The target was 5-carboxymethyl-2-hydroxymuconate isomerase from an unclassified Armatimonadota bacterium, possibly one domain of it. The site was a helical surface where acidic side chains lay beside small hydrophobic ones.

The target's sequence: MPHIILETTSDVVENQDIVDILEVLVAKLSSFESISPASIKAYHSLRHTWQIGEGGPHGFIHCEVAILSGRPEKLVQTITDGMYQALIQAFERSHQSGEAGITLELRQMEKATYRK

The starting binder, a nanobody: EVQLLESGGGLVQPGGSLRLSCAASGRTFNIKAMGWFRQAPGKGREFVATIRLSGGNTYYGDSVKGRFTISRDNSKNTAYLQMNSLRAEDTAVYYCAARVVIRSDPSSLNLYLYWGQGTQVTVSS

Modelled complex:
Amino acid sequence: MPHIILETTSDVVENQDIVDILEVLVAKLSSFESISPASIKAYHSLRHTWQIGEGGPHGFIHCEVAILSGRPEKLVQTITDGMYQALIQAFERSHQSGEAGITLELRQMEKATYRK
Amino acid sequence: EVQLLESGGGLVQPGGSLRLSCAASGRTFNIKAMGWFRQAPGKGREFVATIRLSGGNTYYGDSVKGRFTISRDNSKNTAYLQMNSLRAEDTAVYYCAARVVIRSDPSSLNLYLYWGQGTQVTVSS
């Protein structure tokens, strides 16, 4: 069961579009043939209190995409790259300004310990 | 994946017309609208037009209203941009784009998920 977990600091200008951004990310993940669209769950966590290390941007945008393991590594890389590109496009103003750091991690869930 | 393929660009004299096409292929079932942006050298991407695939509602950028018409053929997953009364300032690379949401401002660049490679339109004497 894929999860899209989107975390943003409250200063991120695109937060006003967050419902639509979640729908865009779901649509992007759905576009990969090995993903069942009906199984995707996506949610947003807003951070009201945060701290950035010295010299970093003022805020952050982090997305975790969790999918079951078992896909070829090249396909996993393709999904990761595609989701990251969709993320930076959805947060284009933050990307262009550099005011928030934008990161994504694809996490592969272990089939042996996953229950649904 | 979804791929968008533009065609129909070229060189035209001022006052002339061109028709752009954008064919969508792949897993297109979640596309809700198709449209066009353009980028002149040294400038950012400018909203041109969009059309909802269901219902056919259209939106136009102020600089092209009354001169450009967007349409679609859902049976071919294709959008068309008819550009009339072309001017030198219409010279740009025209990008087809597709979005999967329709609630927000149709000109919001960040909500177009899929993009074509672009087609050059040059309006010159």

The structures and effects described here are predictions from a structural model, plausible but unverified by experiment. Numbering runs sequentially along each chain. Each variant was compared with the template, the best design so far. Mutations were always in the nanobody, in CDR3 unless noted, and the residues they touched were the target's.

The first variant combined Ser108Ala, Leu109Lys and Asn110Arg. Ser108 had no steady partner, Leu109 touched Gln89 and Glu92, and Asn110 hydrogen-bonded to the backbone of Ala90. Predicted affinity stood below the template's. The model found no reliable placement, and no single mutation could be blamed.

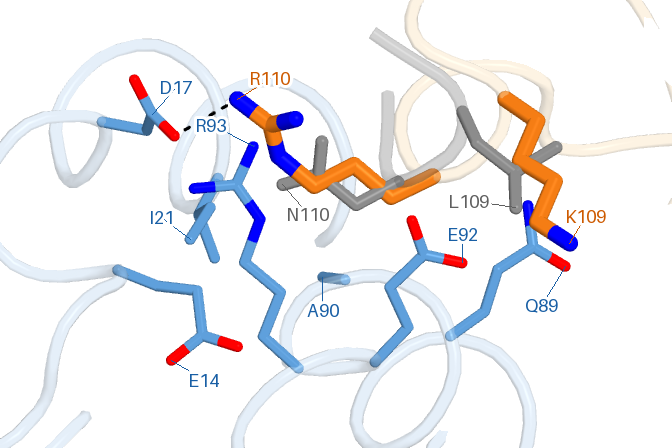
Asn110Arg and Leu109Lys near target Ala90 and Glu92, with old side chains gray, new ones orange and target residues blue. These views use one predicted model apiece and draw its polar contacts as dashes; a bond that most other predictions lack is treated as absent in the text.

Next, Val101Gly removed a side chain that rested against Asp20 and Glu23. With this mutation the modelled interaction was reinforced, and the variant became the template. Gly101 only grazed those acids, and the binder's Arg103 lost its salt bridges to them, but its Arg99 now paired with Asp20 and its Lys32 with Glu23. Removing valine probably let the loop resettle.

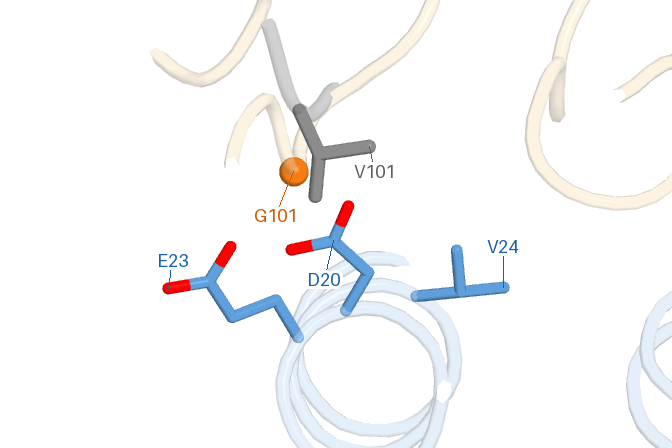
Val101Gly beside target Asp20, Glu23 and Val24.

Ser108Leu and Leu109Lys then replaced residues that, in this template, just brushed Asp17 and Glu92 respectively. Introducing them raised predicted binding, and both were kept. Leu108 remained peripheral, while Lys109 formed a salt bridge with Glu92, although the binder's Lys32 lost its own. The new charge pair was a plausible cause, but was not tested alone.

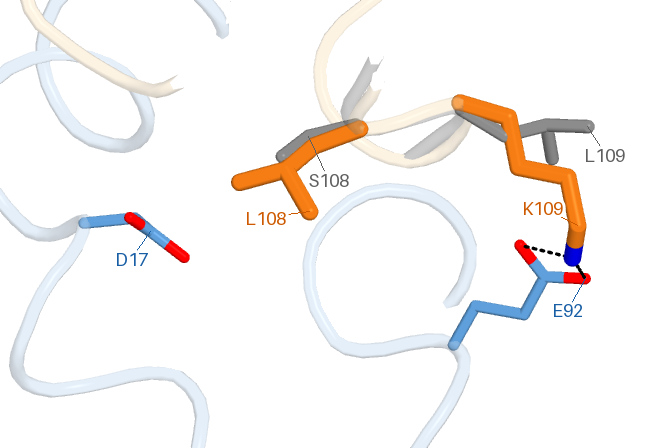
Ser108Leu and Leu109Lys with target Asp17 and Glu92.

Ser104Gly took away a serine that now hydrogen-bonded to Asp17 and, through its backbone, to Asp20. Following the mutation, the predicted complex was far less stable. No dependable pose emerged, perhaps because glycine both lacked the hydroxyl and loosened the loop.

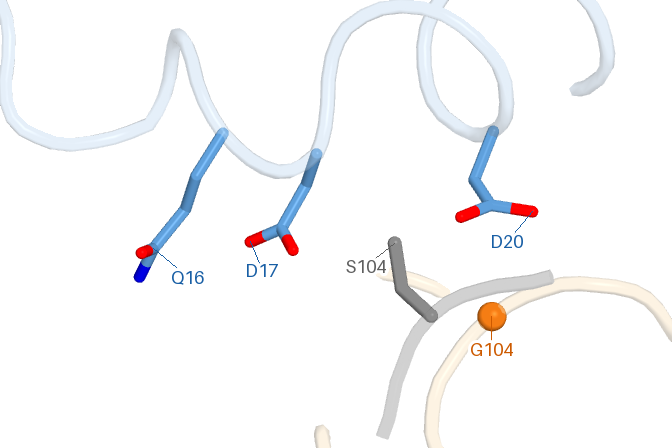
Ser104Gly near target Gln16, Asp17 and Asp20.

Ser104Ala removed only the hydroxyl from that same serine. The variant was predicted to bind less favorably than the template. Ala104 lay against both aspartates and kept the backbone bond to Asp20, but the hydrogen bond to Asp17 was gone, suggesting that the hydroxyl mattered.

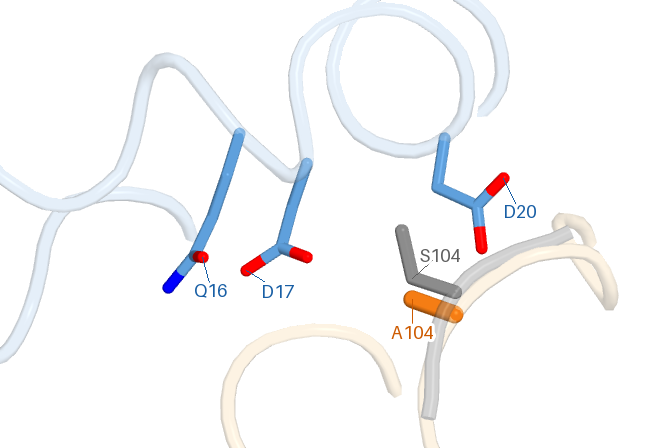
Ser104Ala near target Gln16, Asp17 and Asp20.

Asn30Asp, in CDR1, came with Tyr112Asp. Asn30 had no regular contact, while Tyr112 made a backbone hydrogen bond to Gln89. Computed affinity fell far below the template's. The binder could not be placed with confidence, and added negative charge may have suited this acidic site poorly.

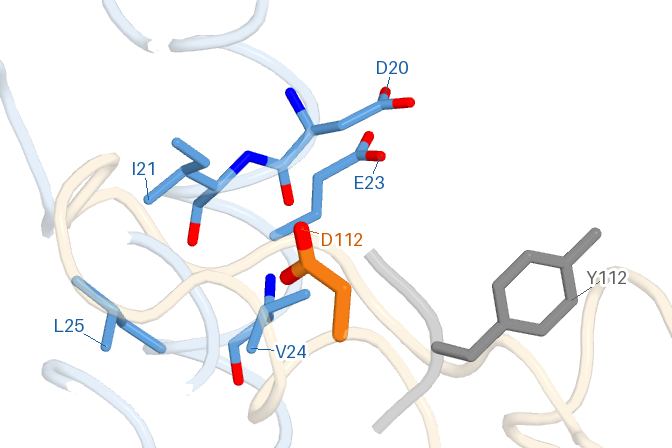
Tyr112Asp, laid onto the template's pose, near target Asp20, Ile21 and Val24.

Arg27Val, in CDR1, was combined with Ser104Glu and Tyr112Arg. Arg27 bonded to the backbone of target Ser30 and Ser31, Ser104 held both aspartates, and Tyr112 reached Gln89. These mutations severely undermined the modelled interaction. The pose was uncertain, though a glutamate beside two aspartates offered one possible explanation.

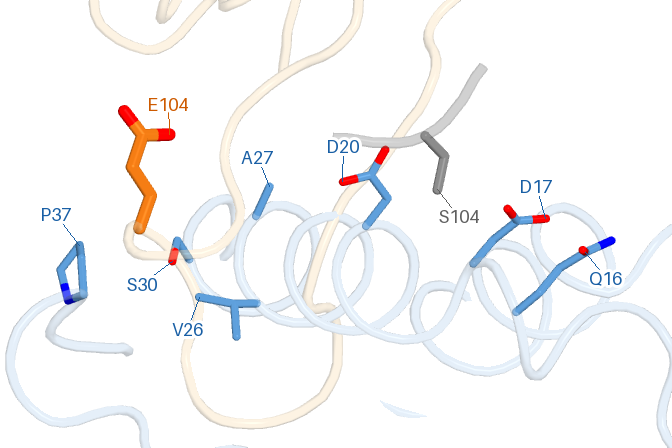
Ser104Glu, laid onto the template's pose, near target Asp17 and Asp20.

Ser104Arg, Asn110His and Leu113Tyr enlarged the serine at Asp17, the asparagine at Ala90 and a leucine skimming Val24, Ala27, Lys28 and Gln89. Introducing them sharply lowered predicted binding. No clear arrangement was found, and the combined bulk may have outweighed any attraction between arginine and the acids.

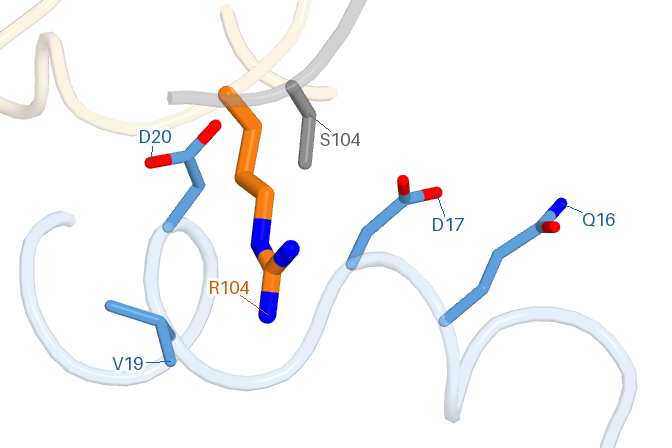
Ser104Arg near target Asp17, Val19 and Asp20.

Arg99His changed the arginine that formed a salt bridge with Asp20. The resulting complex was predicted to be much less stable. It had no trustworthy pose, probably because histidine, shorter and mostly neutral, could not sustain that pairing.

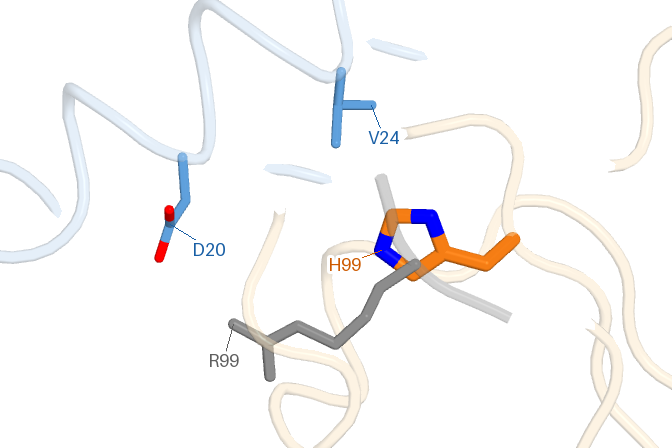
Arg99His with target Asp20 and Val24.

Arg103Ala was paired with Leu111Ile. Arg103 leaned on Val19 and made a backbone bond to Asp20, while Leu111 lay against Asp17 and Asp20. From the simulations, this variant was expected to bind far less favorably. Its placement was unresolved, and either the shortening at 103 or the altered branching at 111 could have spoiled the fit.

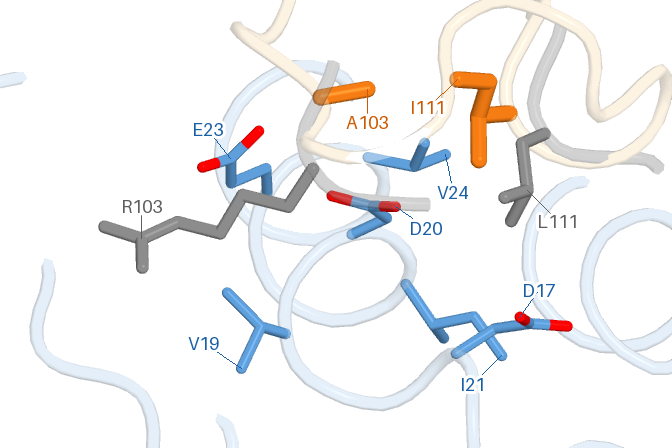
Arg103Ala and Leu111Ile near target Asp17, Val19 and Asp20.

Asn30Ser in CDR1 and Gly55Asp in CDR2, both without steady contacts, accompanied Arg103Ile, at the arginine touching Val19 and Asp20. Predicted affinity rose above the template's, and all three were carried forward. Ile103 kept the backbone bond and nestled against Asp20, the other two remained without partners, and the binder's Lys32 regained Glu23. Position 103 apparently needed no positive charge, although the credit could not be divided.

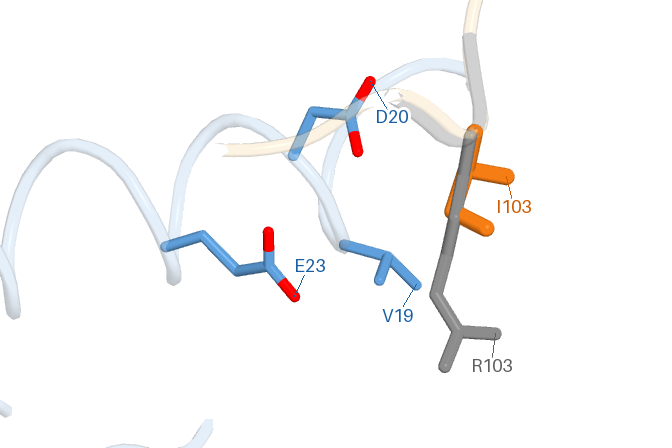
Arg103Ile beside target Val19, Asp20 and Glu23.

Asn110Lys replaced the asparagine that touched Ala90 and bonded to its backbone. The mutation badly weakened the modelled interaction. Lys110 reached Glu14, formed a salt bridge with Asp17 and made a backbone bond to Gln89, while the binder's Leu111 lost touch with Asp17. The new contacts alone did not explain the result; the long side chain may have disturbed the loop's fit.

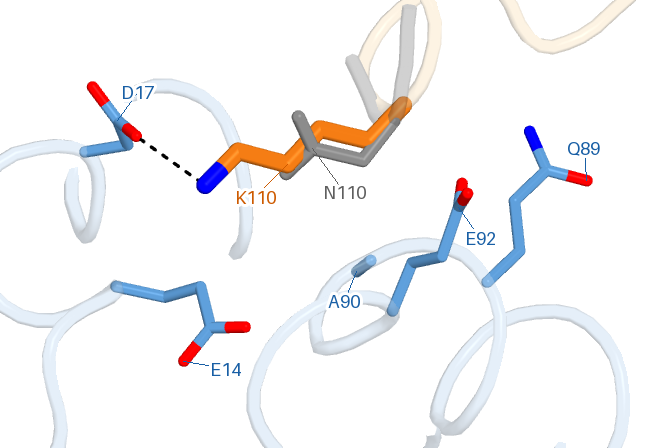
Asn110Lys among target Glu14, Asp17, Gln89 and Ala90.

Ser104Gly returned, now with Tyr112Phe. The serine still engaged Asp17 and Asp20, and the tyrosine's backbone held Gln89. Introducing the pair greatly lowered predicted binding. Both backbone bonds survived, but position 104 lost Asp17, in keeping with the earlier serine mutations.

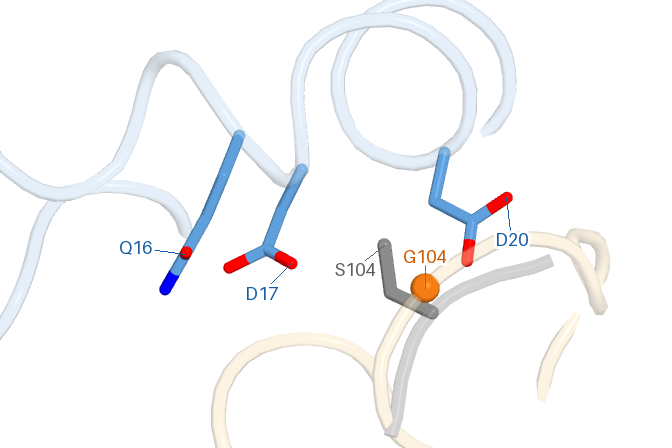
Ser104Gly with target Gln16, Asp17 and Asp20.

Val100Met, Gly101Arg and Ile102Thr altered a continuous stretch. Val100 sat against Glu23, Val24 and Ala27, Gly101 hardly met the acids, and Ile102 made a backbone bond to Asp20. Afterwards, the computed complex was far less stable. No convincing pose remained, possibly because larger residues crowded a segment lying close to the helix.

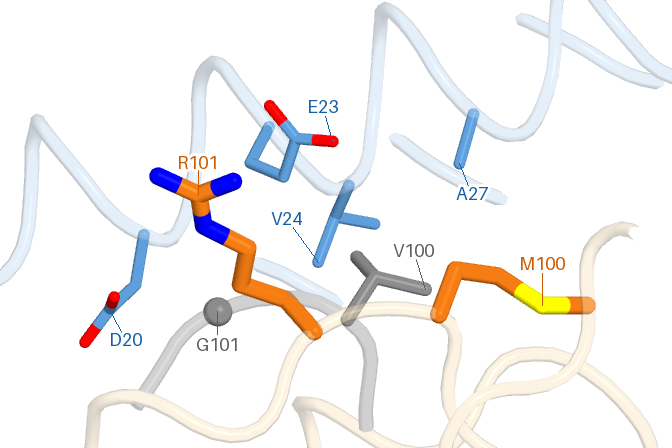
Val100Met and Gly101Arg near target Asp20, Glu23, Val24 and Ala27.

Ile102Leu, Leu111Met and Leu113Arg changed the isoleucine bonded to Asp20, the leucine against both aspartates, and the leucine now resting on Ala27 and Lys28. In simulations, the variant was predicted to bind much less favorably. The model could not settle on a placement, and an arginine near target Lys28 was one suspect.

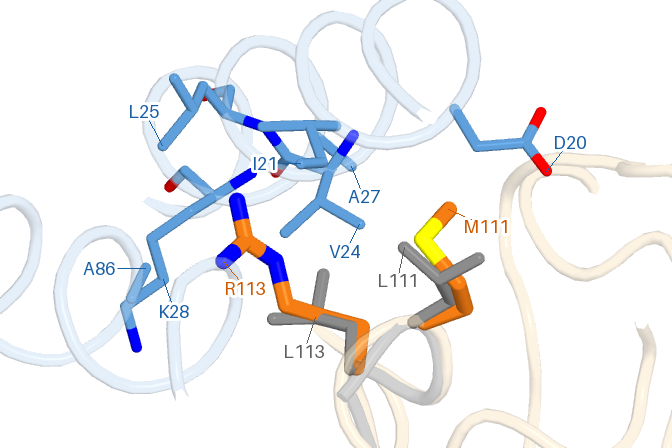
Leu113Arg and Leu111Met, laid onto the template's pose, near target Asp20, Ala27 and Lys28.

Asn110Gly removed the side chain lying against Ala90, at the residue hydrogen-bonded to its backbone. Predicted affinity stood above the template's, and the mutation was kept. Gly110 only skirted Gln89, Ala90 and Glu92, and the binder's Leu111 and Tyr112 lost contact with Asp17 and Gln89 respectively. However, its Ser104 settled against Asp20 and its Lys109 against Glu92. Glycine probably gave these residues room to fit.

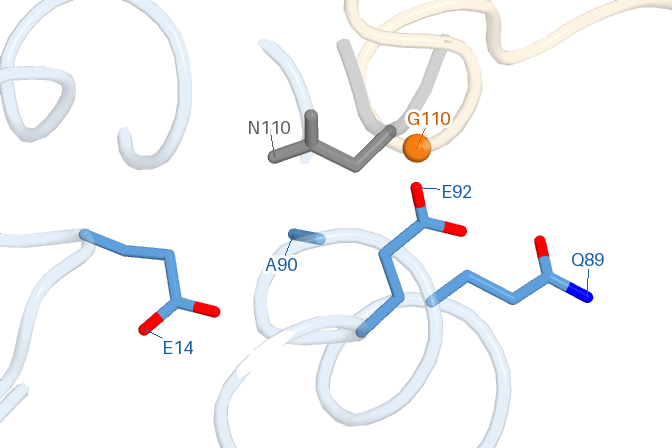
Asn110Gly near target Gln89, Ala90 and Glu92.

That variant was the best overall, with a confidently modelled interface and far better predicted binding than the start. It carried Asn30Ser, Gly55Asp, Val101Gly, Arg103Ile, Ser108Leu, Leu109Lys and Asn110Gly.

Its sequence: EVQLLESGGGLVQPGGSLRLSCAASGRTFSIKAMGWFRQAPGKGREFVATIRLSDGNTYYGDSVKGRFTISRDNSKNTAYLQMNSLRAEDTAVYYCAARVGIISDPSLKGLYLYWGQGTQVTVSS

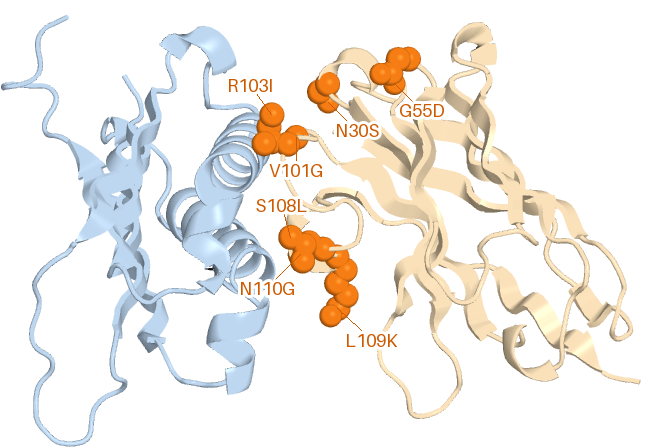
The final complex, with the target pale blue, the binder pale orange and side chains that differ from the start as orange spheres.

For this target, the predictions favored well-placed partners for its acids: binder Arg99 for Asp20, Lys32 for Glu23, Lys109 for Glu92, and the small hydroxyl-bearing Ser104 for Asp17. The backbone at binder positions 103 and 104 also held Asp20. Around these, they favored aliphatic side chains: binder Val100 against Glu23, Val24 and Ala27, Ile103 against Asp20, Leu111 against Asp20 and Ile21, and Leu113 against Ala27 and Lys28. Glycine was preferred at binder positions 101 and 110.

The predictions argued against replacing Arg99 or Ser104 and against a long side chain at 110. Less certainly, since those mutations came in groups, they discouraged extra bulk at 100 and 101 and charge at 112 and 113. Even on this acidic surface, positive charge appeared useful only where the loop could accommodate it.